Biochemist: This site on the Halomonas Type III secretion protein is mostly helical, with charged side chains lying among greasy ones. How does an antibody cover such a surface when burying a charge means stripping away its water?

The target is: MTDDMDRNAADLLHMLGHLYIKSGSRKRGLVLLLLAAQIAPAHPGILHTLTQAFIVTGDTQRALETVGHLEHLQGPSPTFSLLRSRALWVAGHHGDARHYFRDYVQRRSEG

The starting antibody Fv is: VH: QVQLVQSGAEVKKPGASVKVSCKAFGYTSTDSLTHWVRQAPGQGLEWVGWILSQTGITNYAQKFQGRVTMTRDTSISTAYMELSRLRSDDTAVYYCARLNLPGKKKSIWGQGTMVTVSS VL: DIQMTQSPSSVSASVGDRVTIACRASESVKNRLNWYQQRPGKAPQLLIYAASTLQSGVPSRFSGSGSGTDFTLTINSLQPEDFATYYCQQRGSSQETFGGGTKLEIK

Predicted complex (target, then binder):
Amino acid sequence: MTDDMDRNAADLLHMLGHLYIKSGSRKRGLVLLLLAAQIAPAHPGILHTLTQAFIVTGDTQRALETVGHLEHLQGPSPTFSLLRSRALWVAGHHGDARHYFRDYVQRRSEG
Amino acid sequence: QVQLVQSGAEVKKPGASVKVSCKAFGYTSTDSLTHWVRQAPGQGLEWVGWILSQTGITNYAQKFQGRVTMTRDTSISTAYMELSRLRSDDTAVYYCARLNLPGKKKSIWGQGTMVTVSS
Amino acid sequence: DIQMTQSPSSVSASVGDRVTIACRASESVKNRLNWYQQRPGKAPQLLIYAASTLQSGVPSRFSGSGSGTDFTLTINSLQPEDFATYYCQQRGSSQETFGGGTKLEIK
């Protein structure tokens, strides 16, 4: 499959997967997002949506791995601290979640 | 301490496949990106690809696309790299590595696995 | 793919000398550039990440600079243990390529 065809397929799977997650079809959405991420494993937008999907489905380990990968690709960001906070909160690790939320607030104010 | 231990040296004929393992000890990672890097005798480092342990998402160097498969077994903290349709120029030491350990930004490399492809 | 050109391919120097090693990328990799040291018969070890940040435990005589496409590793006051091969690696794209290496030899 050519690079252009792969990019188009990944973009389509990303959009459909995102819509399925938002509509509540979480398993179907996650399958599509995982396929998109396998086609384009360094695509920041896909990985961001995939992280959110793992958070919504309660898969904290995969959420934290995926946001860690985003950080390796793009460097630190308040967005990634917020994603970590959300993943940990859903998992019941509230102390760690508060830590990352404070980090998010600090990074956001530093611009 | 964190350590990566690789499977032993292999001798293969052209056309065969090889599967190298990389077991992690003393480490449970929120960052589980495992790189595979090879080095032919007397040559430089060549990136083969990486795998994310938890998701299983892989990214391969273009040169190896279609010949390499990276997998993992999270229950035994082990990553695998399989290279098929071996040629003599695949003779190299194959390393696994993890680069982003918590708290130290430290690289950890396996000891290397010599794969020799000879007719 | 981003091509990494490393120069020189080798350099001879004496203990106490200052050495610079260059790495050039064919496209911008921003600051996503690592430097590695490899002693003979050993696995590589990370020296510098994010172009200029020293890895924990790396002596301060090592420094990195540059951004975008042009990067430099500098070793001030060479020590006997610094005679090794040095590699840059870009992580600015999905193809995480290495430079060709620079062998640092004792004069």

Structural biologist: We can compare mutants, each built on the current lead, the best design so far. All structures and binding effects here are computed, not measured, and may be mistaken. H: and L: mark the antibody's heavy and light chains, and target residues have no prefix. Numbering is sequential along each chain.

Biochemist: Does H:Thr55→Arg, in CDR-H2, do anything to binding at all?

Structural biologist: Yes, it is predicted to weaken it greatly. The threonine rests against Phe54 and Arg62 and hydrogen-bonds to Glu65 through both backbone and side chain. The mutant has no reliable pose, but a long, positive side chain plausibly fits badly beside Phe54 and Arg62. Threonine stays.

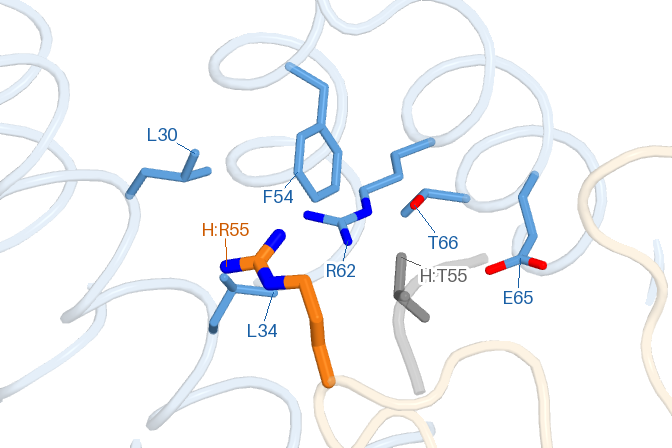
H:Thr55→Arg laid onto the earlier pose, with the old side chain gray, the new one orange and target residues, including Phe54, Arg62 and Glu65, blue. These views use one predicted model apiece and draw its polar contacts as dashes; a bond that most other predictions lack is treated as absent in the text.

Biochemist: Is the L:Arg91→Tyr mutant, in CDR-L3, predicted to bind the target less well than the current lead?

Structural biologist: No, better binding is predicted. Arginine only grazes His72, whereas tyrosine packs against it, although L:Arg32 loses its packing with Leu73. An aromatic ring probably makes a better partner for histidine than a flexible cation does. This mutant becomes the current lead.

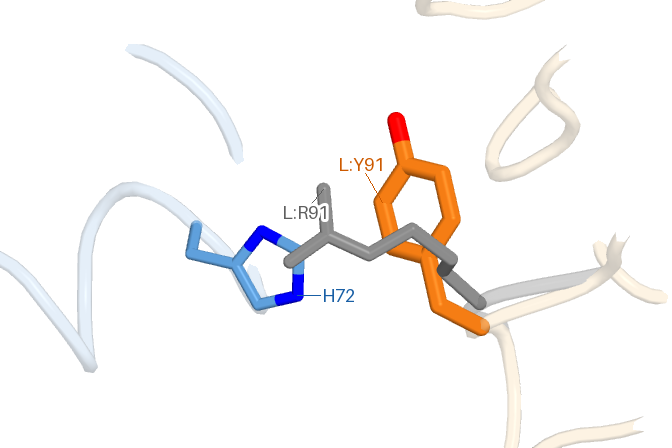
L:Arg91→Tyr with the target's His72.

Biochemist: Is the interaction likely to be reinforced by H:Thr30→Ser, in CDR-H1?

Structural biologist: No, it is predicted to stay as it is. Threonine only brushes Leu64 and Glu65, and serine makes no lasting contact, so there seems little to lose. H:Gln54 also stops packing against Arg62, at no evident cost. We keep threonine.

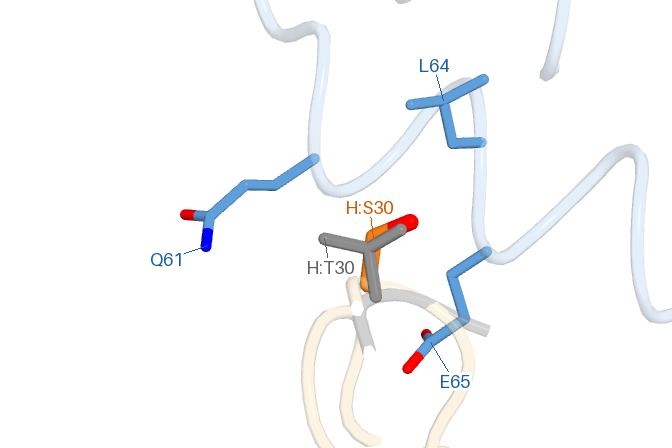
H:Thr30→Ser with the target's Gln61, Leu64 and Glu65.

Biochemist: Does H:Thr55→Gln affect binding?

Structural biologist: Yes, predicted binding falls sharply, so the edit is dropped. No dependable pose emerges to show what becomes of threonine's contacts with Phe54, Arg62 and Glu65. Glutamine is neutral, so charge alone cannot explain both this result and arginine's. I infer that this partly hydrophobic niche disfavors long polar side chains.

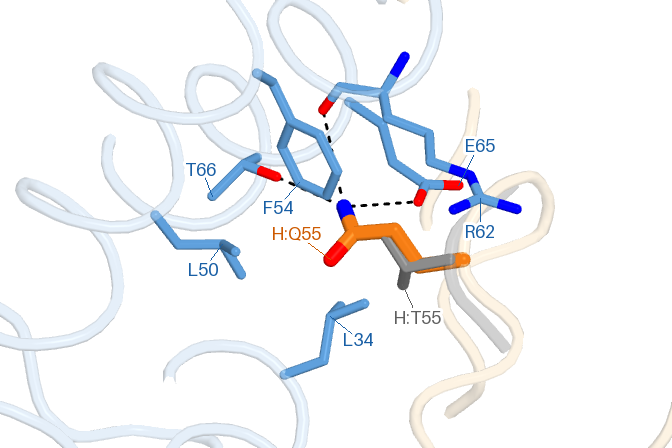
H:Thr55→Gln with target residues including Leu34, Leu50, Phe54, Arg62 and Glu65.

Biochemist: Would you expect weaker binding from H:Gln54→Gly, next door?

Structural biologist: Yes, much weaker binding is expected. Glutamine lies against Arg62 and Glu65 and makes backbone hydrogen bonds to both. Glycine keeps only the bond to Glu65, while H:Thr55 loses its Arg62 packing and its side-chain bond to Glu65. New packing of H:Ser32 on Glu65 and H:Thr55 on Leu34 does not compensate. Glycine may loosen the loop as well as removing surface, and glutamine stays.

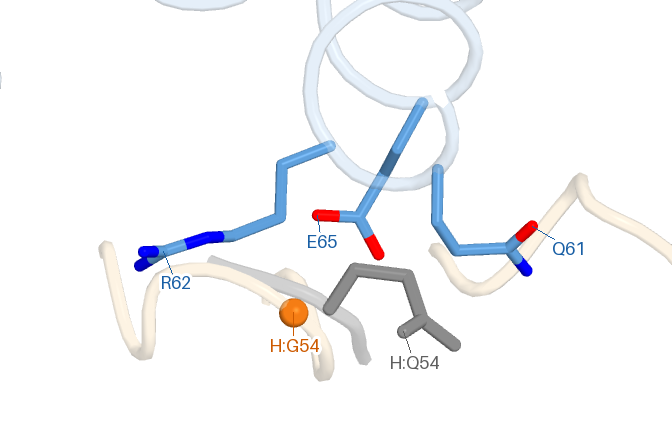
H:Gln54→Gly with the target's Gln61, Arg62 and Glu65.

Biochemist: Is H:Asn100→Tyr, in CDR-H3, likely to strengthen the interaction?

Structural biologist: No, the prediction leaves it about the same. Asparagine both hydrogen-bonds to His72 and packs against it, while tyrosine scarcely reaches it. The contacts don't explain why that loss is tolerated. The current lead stands.

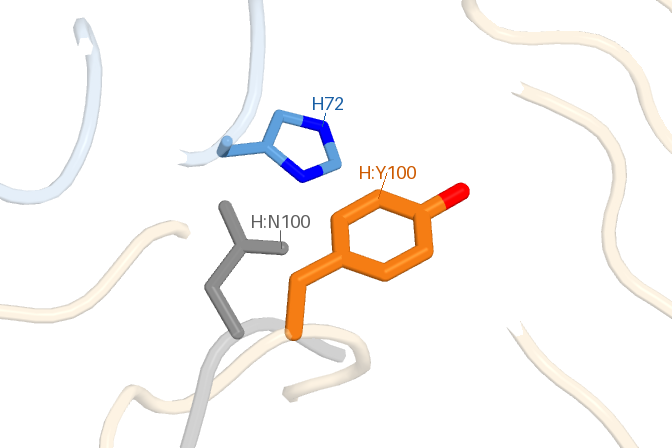
H:Asn100→Tyr with the target's His72.

Biochemist: Does H:Asp31→Val, in CDR-H1, make any difference?

Structural biologist: Yes, it strengthens predicted binding, and we carry it forward. Aspartate only skims Leu64 and Glu65, but valine settles against Glu65. H:Ser53 gains a hydrogen bond to that glutamate, H:Leu101 packs against it, and H:Leu99 meets His72. Removing a negative charge beside Glu65 probably lets the surfaces close up.

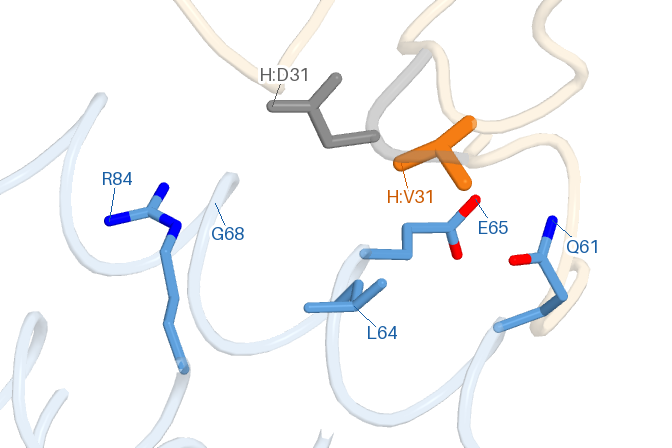
H:Asp31→Val with target residues including Gln61, Leu64 and Glu65.

Biochemist: Would one anticipate a loss of binding with H:Leu52→Asp, in CDR-H2?

Structural biologist: Yes, a large loss is anticipated. Leucine covers Glu65 and His69, and the mutant cannot be placed with confidence. Aspartate presumably gives up that nonpolar cover and brings a carboxylate close to Glu65's own. Leucine is retained.

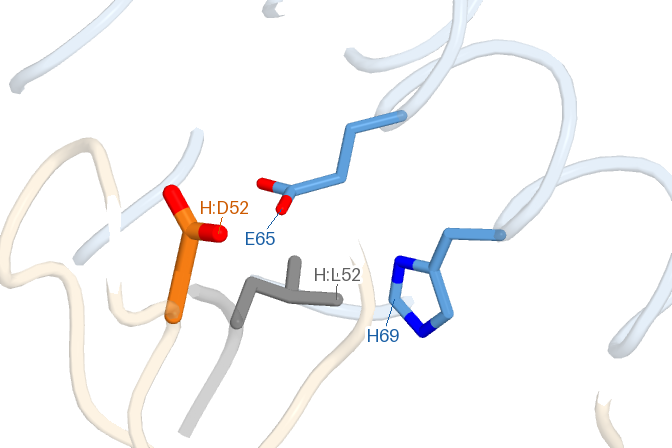
H:Leu52→Asp laid onto the earlier pose, with the target's Glu65 and His69.

Biochemist: Is the interaction likely to be reinforced by H:Trp50→Asn, in the same CDR?

Structural biologist: No, it is predicted to be badly undermined. Tryptophan spans Pro41 and His69. There is no trustworthy pose for the mutant, but asparagine seems too small and polar to replace that broad ring. We keep tryptophan.

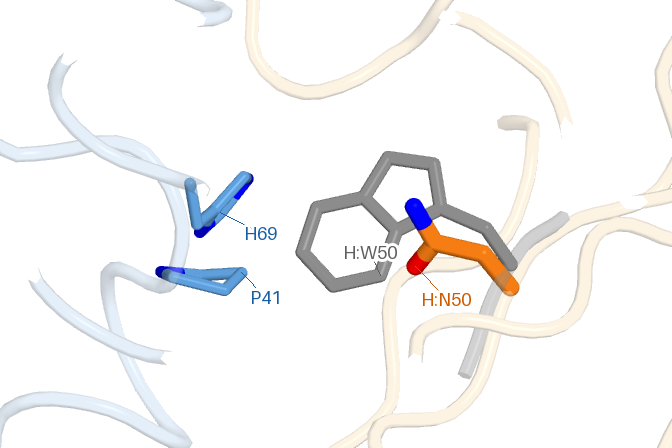
H:Trp50→Asn laid onto the earlier pose, with the target's Pro41 and His69.

Biochemist: Does H:Pro102→Asp, in CDR-H3, do anything to binding?

Structural biologist: Yes, modelled binding improves, making this the current lead. Proline has no persistent contact, while aspartate just reaches the target's Arg84 and Tyr100. Its neighbor H:Leu101 trades packing on Glu65 for a backbone hydrogen bond to Arg84. The gain may reflect a freer backbone, attraction to Arg84, or both.

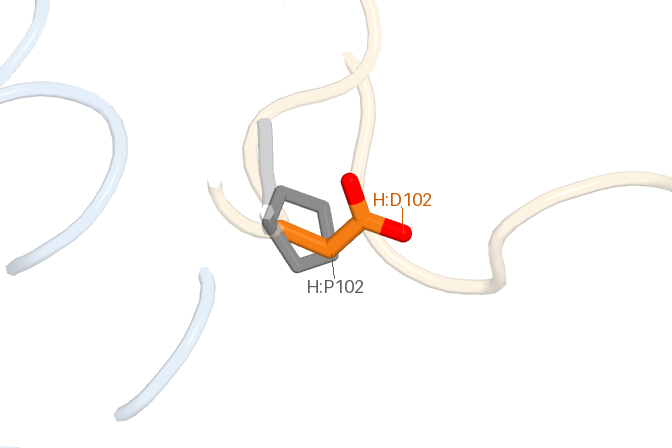
A close-up of H:Pro102→Asp, with no target residue near enough to be drawn.

Biochemist: Should we expect H:Lys105→His, further along that loop, to bind less well?

Structural biologist: No, comparable binding is expected. Lysine makes only glancing contact with Glu71 and His72, and histidine holds on to nothing, which suggests a peripheral position. Lysine remains.

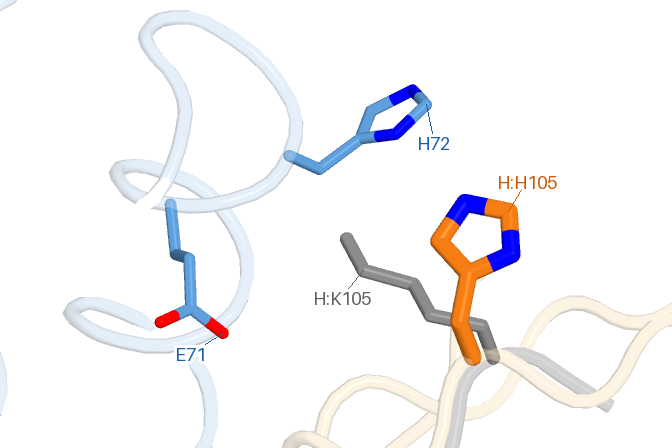
H:Lys105→His with the target's Glu71 and His72.

Biochemist: Is H:Thr55→Leu likely to tighten the interaction?

Structural biologist: No, it is computed to be much the same, so threonine stays. Leucine preserves the Phe54 and Arg62 packing and the backbone bond to Glu65, and it leans on Glu65 in place of the hydroxyl's bond. H:Ser53 loses its side-chain bond to Glu65, while H:Ser32 gains a backbone one. So the hydroxyl is dispensable and some extra bulk fits, supporting the idea that arginine and glutamine suffer for their long polar ends.

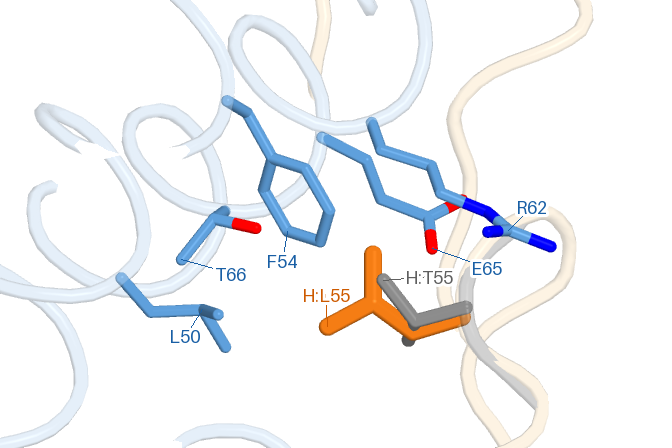
H:Thr55→Leu with target residues including Phe54, Arg62 and Glu65.

Biochemist: Does H:Thr30→Gln change binding at all?

Structural biologist: Not really, it is predicted to be neutral. In the current lead, threonine hydrogen-bonds to Gln61, which the new glutamine hardly touches. That bond appears to be worth little, perhaps because water can replace it. The edit is not kept.

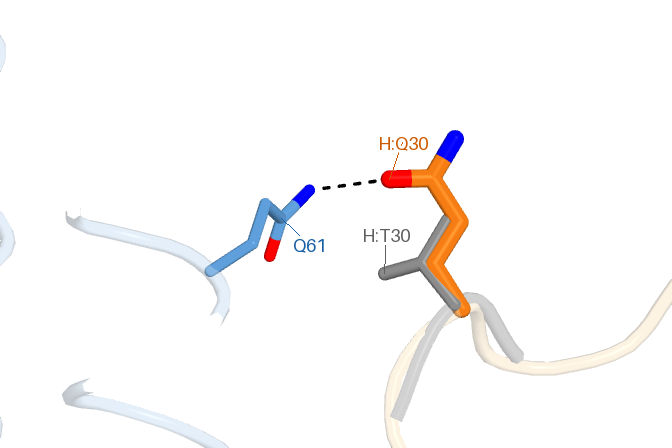
H:Thr30→Gln with the target's Gln61.

Biochemist: Would one anticipate poorer binding from H:Thr58→Ile, in CDR-H2?

Structural biologist: No, similar binding is anticipated. The side-chain hydrogen bond to Gln38 goes, but the backbone one survives, and H:Lys105 gains a bond to His72. Either the hydroxyl adds little or the new bond offsets its loss. The current lead is unchanged.

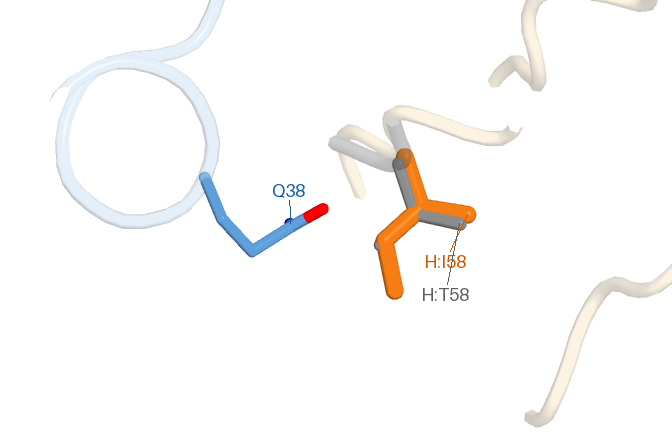
H:Thr58→Ile with the target's Gln38.

Biochemist: Is the interaction likely to be reinforced by H:Val31→His?

Structural biologist: No, it is predicted to be left about as it is. Histidine keeps valine's present packing on Leu64 and Glu65 and adds packing and a hydrogen bond with Gln61. Elsewhere, H:Ser32, H:Lys105 and L:Arg32 gain hydrogen bonds, while H:Ser53, H:Thr55 and H:Leu101 lose some. Since both residues serve, avoiding aspartate's charge may matter more than exact shape. Valine stays.

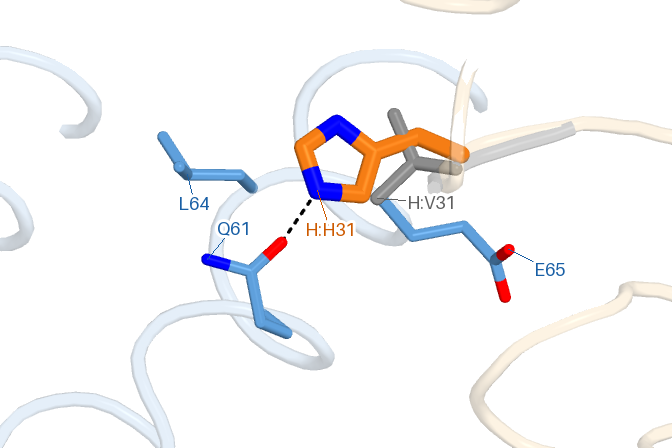
H:Val31→His with the target's Gln61, Leu64 and Glu65.

Biochemist: Which design comes out best overall?

Structural biologist: The one carrying L:Arg91→Tyr, H:Asp31→Val and H:Pro102→Asp. It is predicted to bind far better than the start, with a confidently modelled interface.

Its sequence is: VH: QVQLVQSGAEVKKPGASVKVSCKAFGYTSTVSLTHWVRQAPGQGLEWVGWILSQTGITNYAQKFQGRVTMTRDTSISTAYMELSRLRSDDTAVYYCARLNLDGKKKSIWGQGTMVTVSS VL: DIQMTQSPSSVSASVGDRVTIACRASESVKNRLNWYQQRPGKAPQLLIYAASTLQSGVPSRFSGSGSGTDFTLTINSLQPEDFATYYCQQYGSSQETFGGGTKLEIK

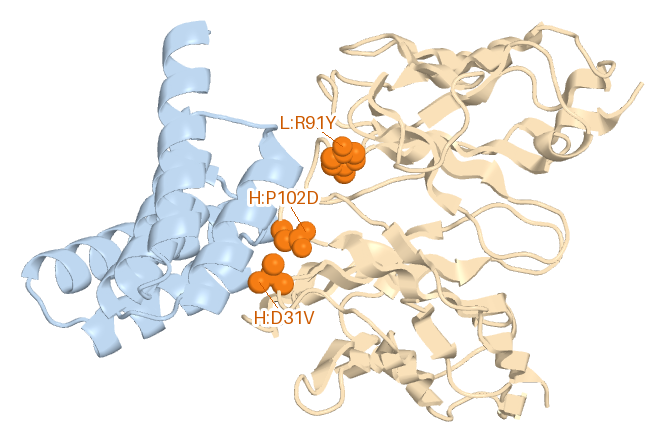
The whole final complex, with the target pale blue, the binder pale orange and side chains that differ from the start as orange spheres.

Biochemist: What does this target want from a binder, then?

Structural biologist: The predictions favor an interface built on CDR-H2. That means a broad aromatic at H:Trp50 across Pro41 and His69, a hydrophobe at H:Leu52 over Glu65 and His69, a side chain like H:Gln54 that packs along Arg62 and Glu65, and threonine or leucine at H:55 beside Phe54. Around that core, they favor tyrosine at L:91 against His72, valine or histidine at H:31, and aspartate over proline at H:102 near Arg84. H:30, H:58, H:100 and H:105 tolerate the replacements tried.

They disfavor carboxylates near Glu65, long polar side chains at H:55, and cutting back the side chains at H:50 or H:54. Glu65 seems best served by neutral packing and hydrogen bonds, several of them from the antibody's backbone.